User: Which surface of the target does this minibinder cover? The target is a restriction endonuclease subunit S from Corynebacterium, possibly just one domain.

Target sequence: MPVVDSSIWQEFVIGDLFEVKTSRTYAVRELEEITVGDEETINYVVRTKFNNGIKYRVHNTNELVVCPAGTISFGAENSVFFYQDEDYVVGRDVAYVDTQHLSRKVCLFLTAVLNTLTNRYSYD

Starting binder: MSLDLIKIKVHFSEYVNELRSKFKESGSGSLEEKLEEILEYAFEKIKKIEDPESKINFLSAVLIILAAHGKNKKIASEVFSLFEKN

Here is the predicted structure of the unmutated complex.
């Protein structure tokens, strides 16, 4: 593990630097998969490190509590951050950084910085 | 609850002062415009930094600037205080 001079760095909890929010979470059994035909759909973001965090799209009912587009989702265990271009619903242990006041370009850069600084020592 | 406990290592360097100066120099545009100007500068600069430790220090400075101009300015003041003491 590379050693950085600890006299020039500090550890912060991400919620102290940015506004972190949670939402109602959904298990797979609580959600309806899409069917053939034009129905309202929404991304289901979970703790995967693949596919921008998206497991698949699900049927979007008026009763779902959605996380807003323009935010950065992340999971507790893998600390992988994803910028979400669209509204989404989340699975267990997924939260988001509320970046709705920032442009897409700024958010994409911030997402890359967060991933670099939190996943510096990459391993499984 | 546990999600807000994700920790991040932030490296203090002279890059923070460089980016703060660039932010102040950007004129009287909106906050969004100032941030985009800083990020364009940062995007080009990070490509030219070859040393991995210097890249981390620079990205830490970018993070500090973005956190300081987010919704929570109290956090920004606390972060900059730590940099000034170090």
């Amino acid at each position: 593990m590379p050693v950085v001079d600890s006299s020039i760095w500090q550890e912060f909890v991400i919620g102290d630097l940015f506004e972190v929010k949670t939402s109602r979470t959904y298990a797979v059994r609580e959600l309806e998969e899409i069917t053939v035909g034009d129905e309202e759909t929404i991304n289901y973001v979970v703790r995967t490190k693949f596919n921008n965090g998206i497991k698949y799209r699900v049927h979007n009912t008026n009763e779902l509590v959605v996380c807003p587009a323009g935010t950065i989702s992340f999971g507790a265990e893998n600390s992988v951050f994803f910028y979400q271009d669209e509204d989404y619903v989340v699975g267990r242990d997924v939260a988001y950084v509320d970046t709705q006041h920032l442009s897409r370009k700024v958010c994409l850069f911030l997402t890359a910085v967060l991933n670099t600084l939190t996943n510096r020592y990459s391993y499984d | 609850m546990s999600l807000d406990l994700i920790k991040i290592k932030v490296h203090f360097s002279e890059y923070v002062n460089e980016l703060r100066s660039k932010f102040k120099e950007s004129g009287s545009g909106s906050l969004e415009e100032k941030l985009e100007e800083i990020l364009e500068y940062a995007f080009e600069k990070i490509k030219k930094i070859e040393d991995p430790e210097s890249k981390i220090n620079f990205l830490s400075a970018v993070l500090i600037i973005l956190a300081a101009h987010g919704k929570n300015k109290k956090i920004a003041s606390e972060v900059f205080s730590l940099f000034e003491k170090n």

Expert: It covers the target's strand from Trp9 to Val13, a hydrophobic patch around Phe74 and Ala76, and the helical face bearing Leu17, Phe109 and Leu117. All structures and outcomes here are computed by comparing modelled interfaces, rather than measured.

User: The binder's Lys7 touches target Glu11, and its Ala67 touches target Leu17 and Phe18. Does Lys7Met/Ala67Gly cost any binding?

Expert: Yes, predicted binding falls steeply, and the mutant has no reliable placement. Glycine may loosen the helix, but the two edits cannot be separated.

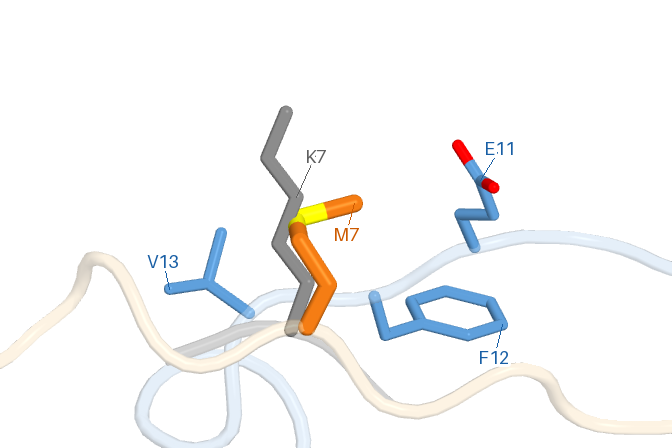
Lys7Met near target Glu11, Phe12 and Val13, with the old side chain gray, the new one orange and the target's residues blue. Here and below, any dashes link polar atoms that lie close in one sampled model; the text goes by what most predictions agree on, which may be fewer bonds.

User: Leu3 lies against target Ala76, Asp93, Val94 and Ala95. Ile8 pairs with target Phe12's backbone and touches Leu117 and Thr118. Does Leu3Phe/Ile8Val improve binding?

Expert: Yes, in the prediction, and this becomes the current lead. Phe3 additionally reaches target Thr22 and Phe74, while Val8 keeps the pairing but now leans on target Ile14. The ring may fill its patch better, though either edit could be responsible.

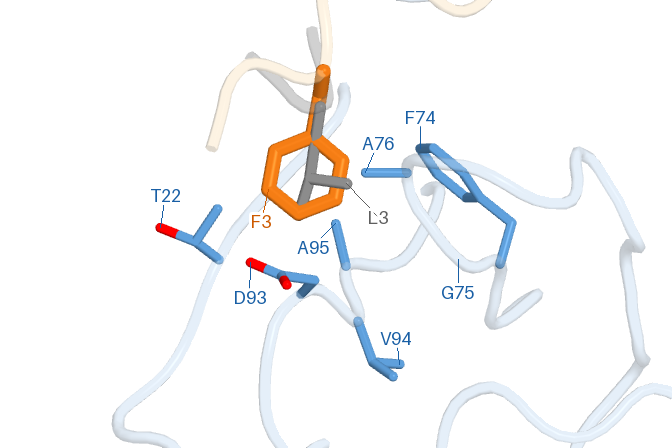
Leu3Phe among target Thr22, Phe74, Ala76 and Val94.

User: Val8 pairs with target Phe12, Ser60 grazes target Trp9 and Leu117, and Phe83 contacts target Gln10, Phe12 and Leu17. Is Val8Ser/Ser60Leu/Phe83Val a gain, a loss or neutral?

Expert: A large predicted loss, with no trustworthy arrangement of the complex. Shrinking two hydrophobic side chains may weaken the interface, or Leu60 may crowd it.

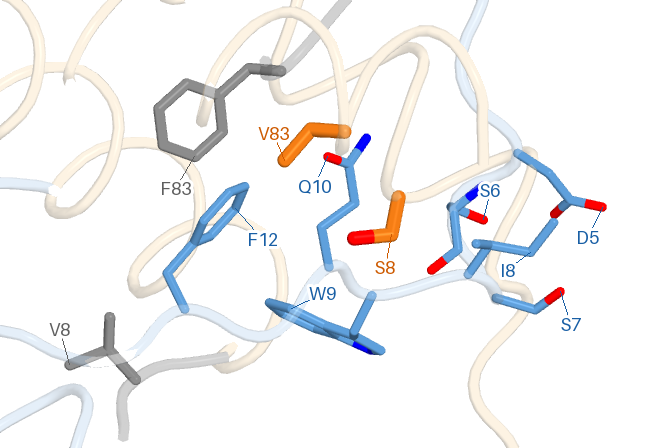
Val8Ser and Phe83Val, laid onto the earlier design's pose, near target Trp9, Gln10 and Phe12.

User: Lys9 touches target Trp9 and Glu11, and Gly70's backbone hydrogen-bonds to target His101. Is there a cost to Lys9Gln/Gly70Asn?

Expert: Yes, modelled binding weakens. Gln9 hydrogen-bonds to target Glu11 and Tyr121 but leaves Trp9, while Asn70 trades the His101 bond for contact with target Phe18. The new contacts apparently fail to repay those surrendered.

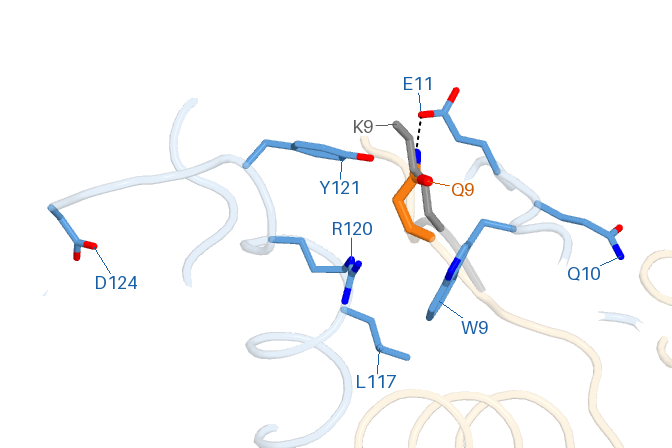
Lys9Gln near target Trp9, Glu11 and Tyr121.

User: Phe3 occupies the target's Phe74 patch, Asn17 has no lasting contact, and Leu66 touches target Leu110. Does Phe3Lys/Asn17Thr/Leu66Ala help?

Expert: No, predicted binding is much worse, and the binder cannot be placed with confidence. Losing hydrophobic contact at positions 3 and 66 is a plausible cause.

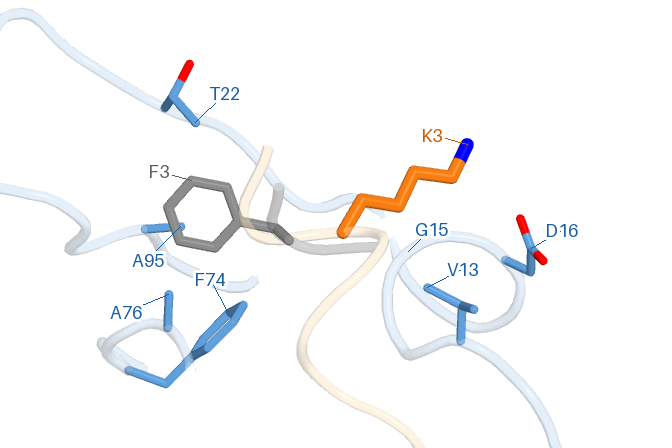
Phe3Lys near target Thr22, Phe74 and Ala76.

User: Ile6 contacts target Ile14, Phe74, Ala76 and Ser79, Val8 pairs with target Phe12, and Phe83 covers target Phe12 and Leu17. How would you label Ile6Val/Val8Leu/Phe83Asp?

Expert: A predicted loss. Val6 no longer reaches target Ser79, Leu8 turns toward target Leu114, Leu117 and Thr118, and Asp83 finds no steady partner. A carboxylate probably suits that hydrophobic spot poorly, although it is not tested alone.

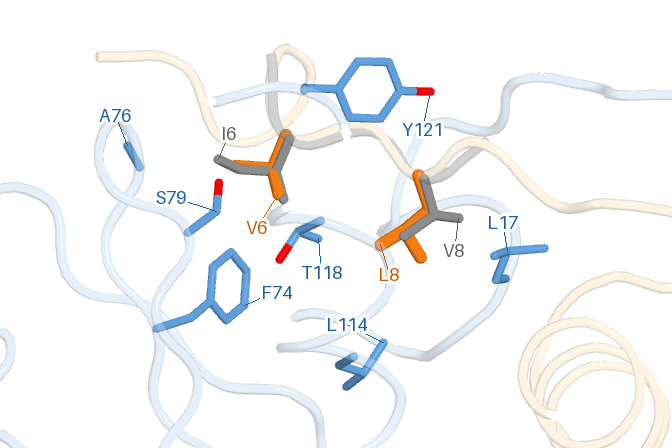
Ile6Val and Val8Leu near target Phe74, Ala76, Leu114 and Thr118.

User: Glu36 contacts target Ser103 and Lys105, Leu63 touches target Phe18, Val113 and Leu117, and Leu66 meets target Leu110. Does Glu36Ile/Leu63Tyr/Leu66Asn cost anything?

Expert: Yes, a great deal of predicted binding, and no dependable pose emerges. The edits remove a hydrogen-bonding group and bring polar groups to a hydrophobic face, and either could hurt.

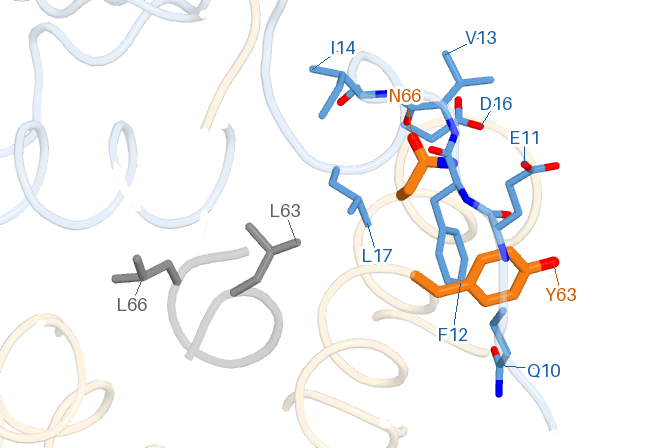
Leu63Tyr and Leu66Asn, laid onto the earlier design's pose, with target Phe12, Ile14 and Leu17.

User: Glu36 hydrogen-bonds to target Ser103 and touches Lys105. Does Glu36Asn alone improve binding?

Expert: No, computed binding drops sharply. Asn36 still bonds to Ser103 but leaves Lys105, and the binder's Glu32 loses its bond to the Ser103 backbone. Glutamate's length or charge likely matters near that lysine.

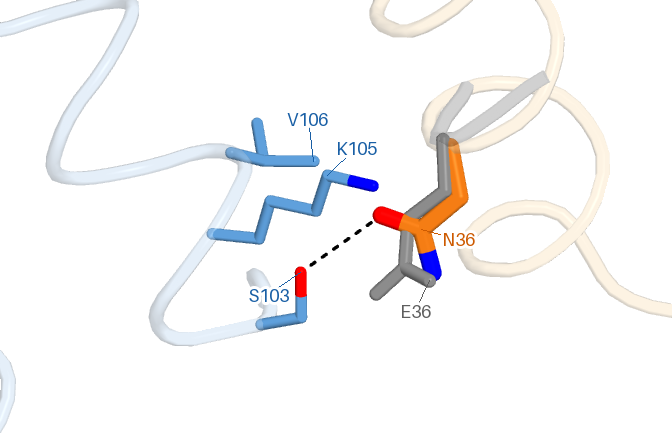
Glu36Asn beside target Ser103, Lys105 and Val106.

User: Leu5 has no steady contact, Phe43 touches target Phe109, and Leu82 touches target Phe12. Gain, loss or neutral for Leu5Lys/Phe43Tyr/Leu82Ala?

Expert: A predicted gain, making this the current lead. Lys5 brushes target Glu77, Tyr43 and Ala82 keep the old partners, and the binder's Ala42 now meets target Phe109. No edit can be credited individually. Glu36 leaves target Lys105 here too, so that contact seems dispensable.

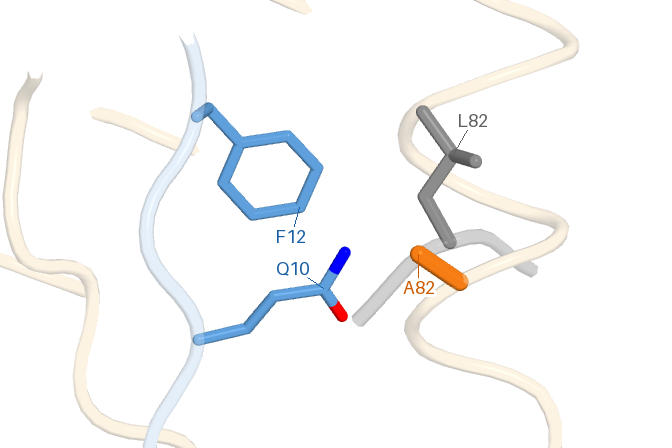
Leu82Ala near target Gln10 and Phe12.

User: His11 rests against target Trp9. Does His11Leu carry a cost?

Expert: Yes, a large one in the prediction. Leu11 touches target Ile8 and Trp9, but the binder's neighboring Phe12 loses contact with both, including its backbone bond to Ile8. Leucine may disturb this end of the strand pairing.

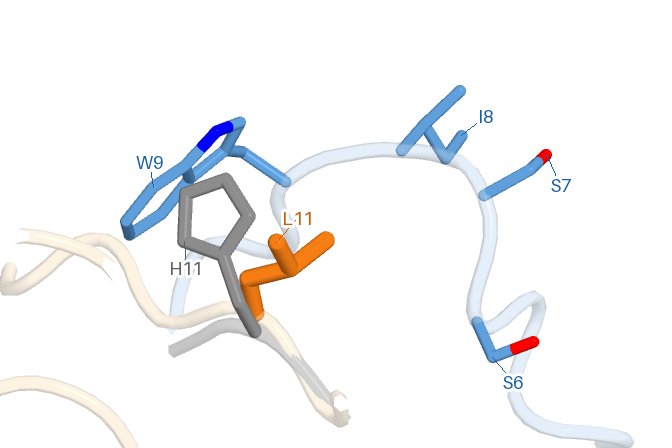
His11Leu near target Ile8 and Trp9.

User: Ile75 lies against target Asp16, Leu17 and Phe18. Does Ile75Arg improve binding?

Expert: Yes, predicted binding improves, and this is now the current lead. Arg75 gives up Leu17 and Phe18 but forms a salt bridge with Asp16. The binder's Lys71 also reaches target Glu19 and Asp98, and its Asn72 bonds to target Gly15's backbone. Positive charge seems to suit this acidic rim.

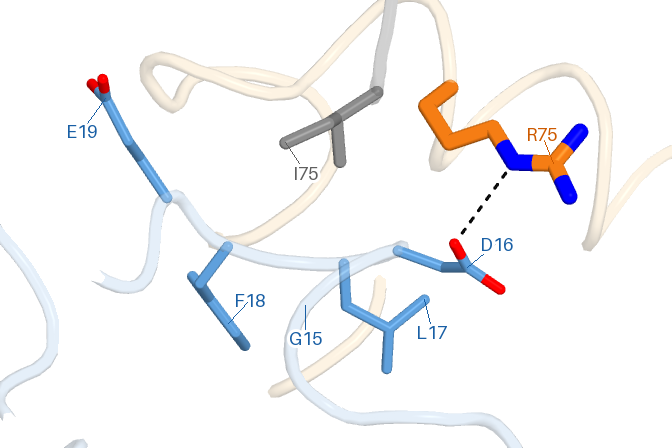
Ile75Arg beside target Asp16, Leu17 and Phe18.

User: Glu36 bonds to target Ser103, and Leu63 touches target Phe18, Val113 and Leu117. Which label fits Glu36Asn/Leu63Val?

Expert: A large predicted loss. The binder repositions, Asn36 bonds to the Ser103 backbone, and Val63 retains only Leu117. Valine may be too short, but Glu36Asn is already damaging alone.

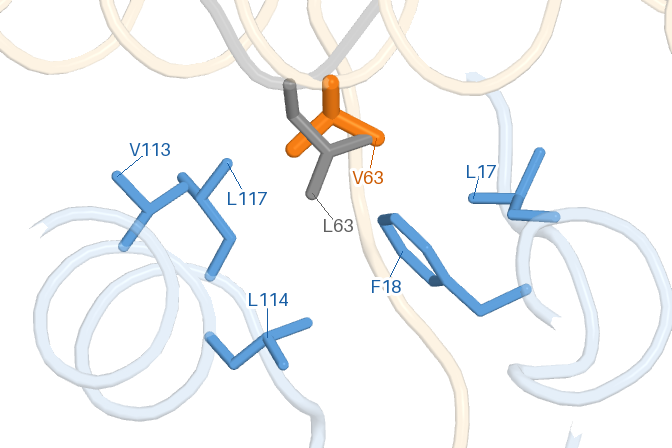
Leu63Val near target Phe18, Val113 and Leu117.

User: Asp4 only skims target Val13. Does Asp4Gly cost any binding?

Expert: Yes, modelled binding falls steeply. Gly4 still skims Val13, while farther away the binder's Lys71 leaves target Asp98 and its Ala76 loses a backbone bond to target Asp16. Local contacts do not explain this, though glycine may make the loop too flexible.

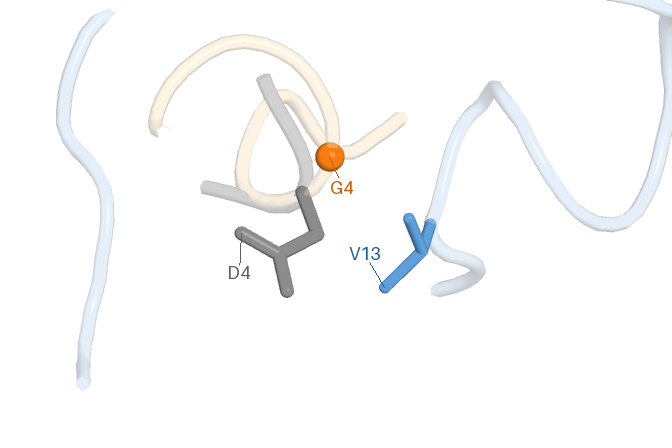
Asp4Gly next to target Val13.

User: Asp4 grazes target Val13, Ile46 has no stable contact, and Asn72 bonds to the backbone of target Gly15, Asp16 and Phe18. Does Asp4Gly/Ile46Phe/Asn72Gly help?

Expert: No, predicted binding is worse. Phe46 reaches target Phe109, and Gly72 bonds only to Asp16. The binder's strand slides by two residues, so Gly4 pairs with target Ile14 and Ile6 abandons target Phe74 and Ala76. That altered register may contribute.

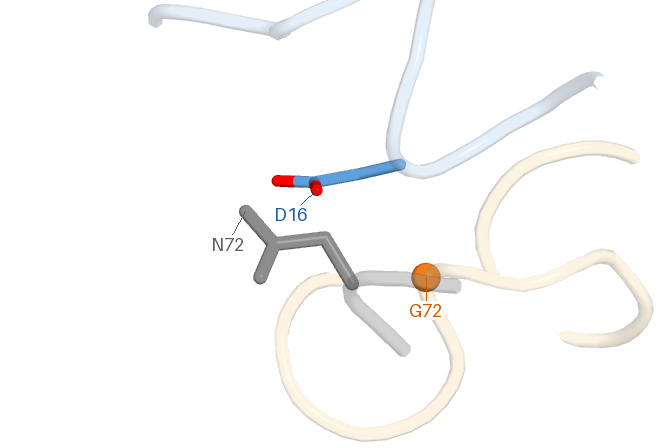
Asn72Gly near target Asp16, with the old binder laid onto the new pose.

User: With Glu36 bonded to target Ser103 and Ile46 lacking a partner, is Glu36Asn/Ile46Phe a gain, a loss or neutral?

Expert: A large computed loss. Asn36 keeps a Ser103 bond and Phe46 touches target Phe109, but the binder's Ile56 leaves target Leu117. The result resembles Glu36Asn alone, which makes that edit the likelier cause.

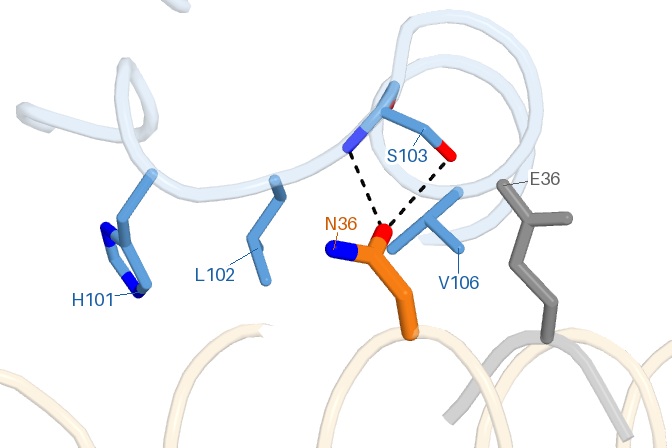
Glu36Asn near target His101, Ser103 and Val106.

User: Lys7 lies along target Glu11, Phe12 and Val13. Is there a price for Lys7Pro?

Expert: Yes, a heavy loss of predicted binding. Pro7 keeps only Glu11, and the binder's Ile6 stops resting on target Ile14. Proline lacks a backbone NH and has restricted geometry, so it probably distorts the strand.

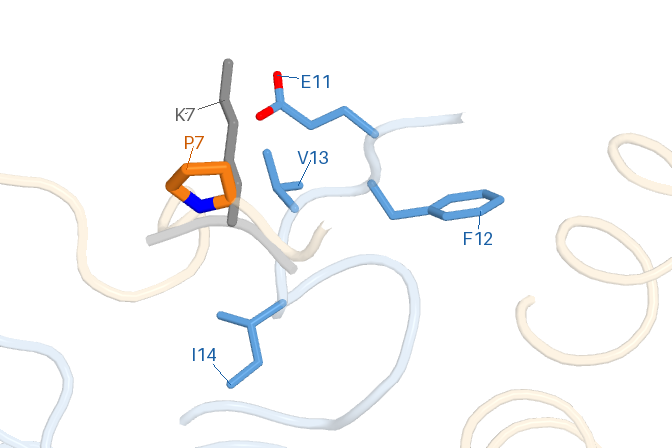
Lys7Pro beside target Glu11, Phe12 and Val13.

User: Ile46 makes no consistent target contact. Does Ile46Phe by itself improve binding?

Expert: No, it is predicted to weaken it. Phe46 finds no steady partner here, and the binder's Phe83 leaves target Ile8. The contacts offer little explanation, though the ring might strain the binder's own fold.

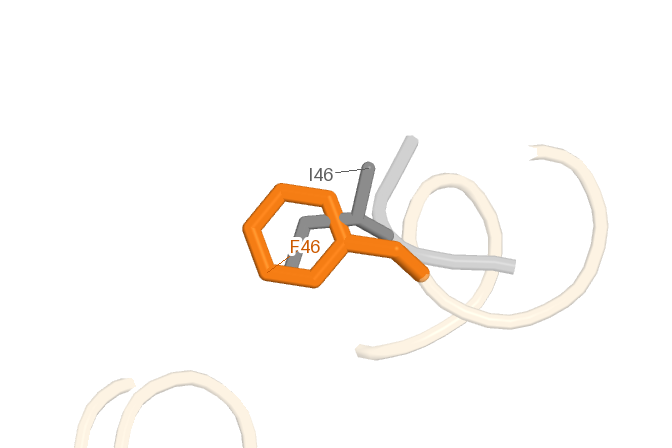
Ile46Phe, with no target residue close enough to be drawn.

User: Asp4 brushes target Val13, and Leu59 touches target Phe109 and Thr116. What is the label for Asp4Gly/Leu59Met?

Expert: A predicted loss. Met59 trades Phe109 for target Val113 and Leu117. The strand slides again, with Gly4 pairing to target Ile14 and Ile6 leaving target Phe74. Both slipped mutants carry Gly4, suggesting that it permits the movement, although it does not cause it alone.

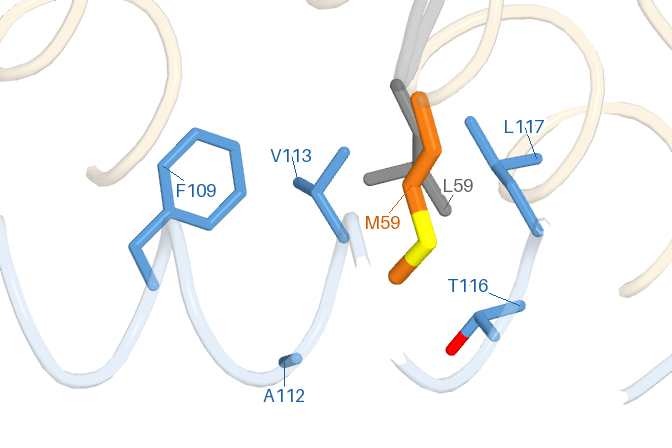
Leu59Met among target Phe109, Val113, Thr116 and Leu117.

User: Which design comes out best overall, and what does this target want?

Expert: The best carries Leu3Phe/Leu5Lys/Ile8Val/Phe43Tyr/Ile75Arg/Leu82Ala. Its modelled interface is confident, and its predicted binding is far better than the starting design's.

Final binder: MSFDKIKVKVHFSEYVNELRSKFKESGSGSLEEKLEEILEYAYEKIKKIEDPESKINFLSAVLIILAAHGKNKKRASEVFSAFEKN

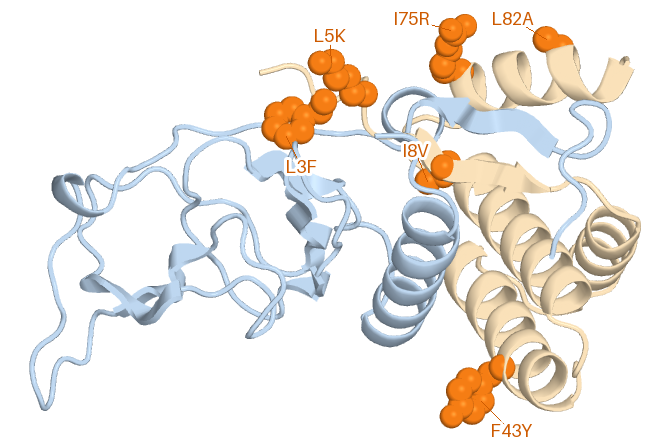
The whole final complex, with the target pale blue, the binder pale orange and side chains that differ from the start as orange spheres.

The predictions favor a binder strand held in register, with Ile6, Val8, Val10 and Phe12 pairing with target Ile14, Phe12, Gln10 and Ile8, respectively. Asp4, Lys7 and His11 are worth keeping alongside.

They also favor hydrophobic cover: Phe3 on the target's Phe74 patch, Leu59, Leu63 and Leu66 along the helix bearing target Phe109, Tyr43 against that same ring, and Phe83 over target Phe12. Support for these comes from contacts and combined edits, so their individual shares are uncertain.

At the rim, single edits support Arg75 opposite target Asp16 and Glu36 beside target Ser103. The predictions argue against glycine at binder position 4, proline at 7, leucine at 11, asparagine at 36 and phenylalanine at 46 and, less directly, against small or polar replacements at 3, 63, 66 and 83.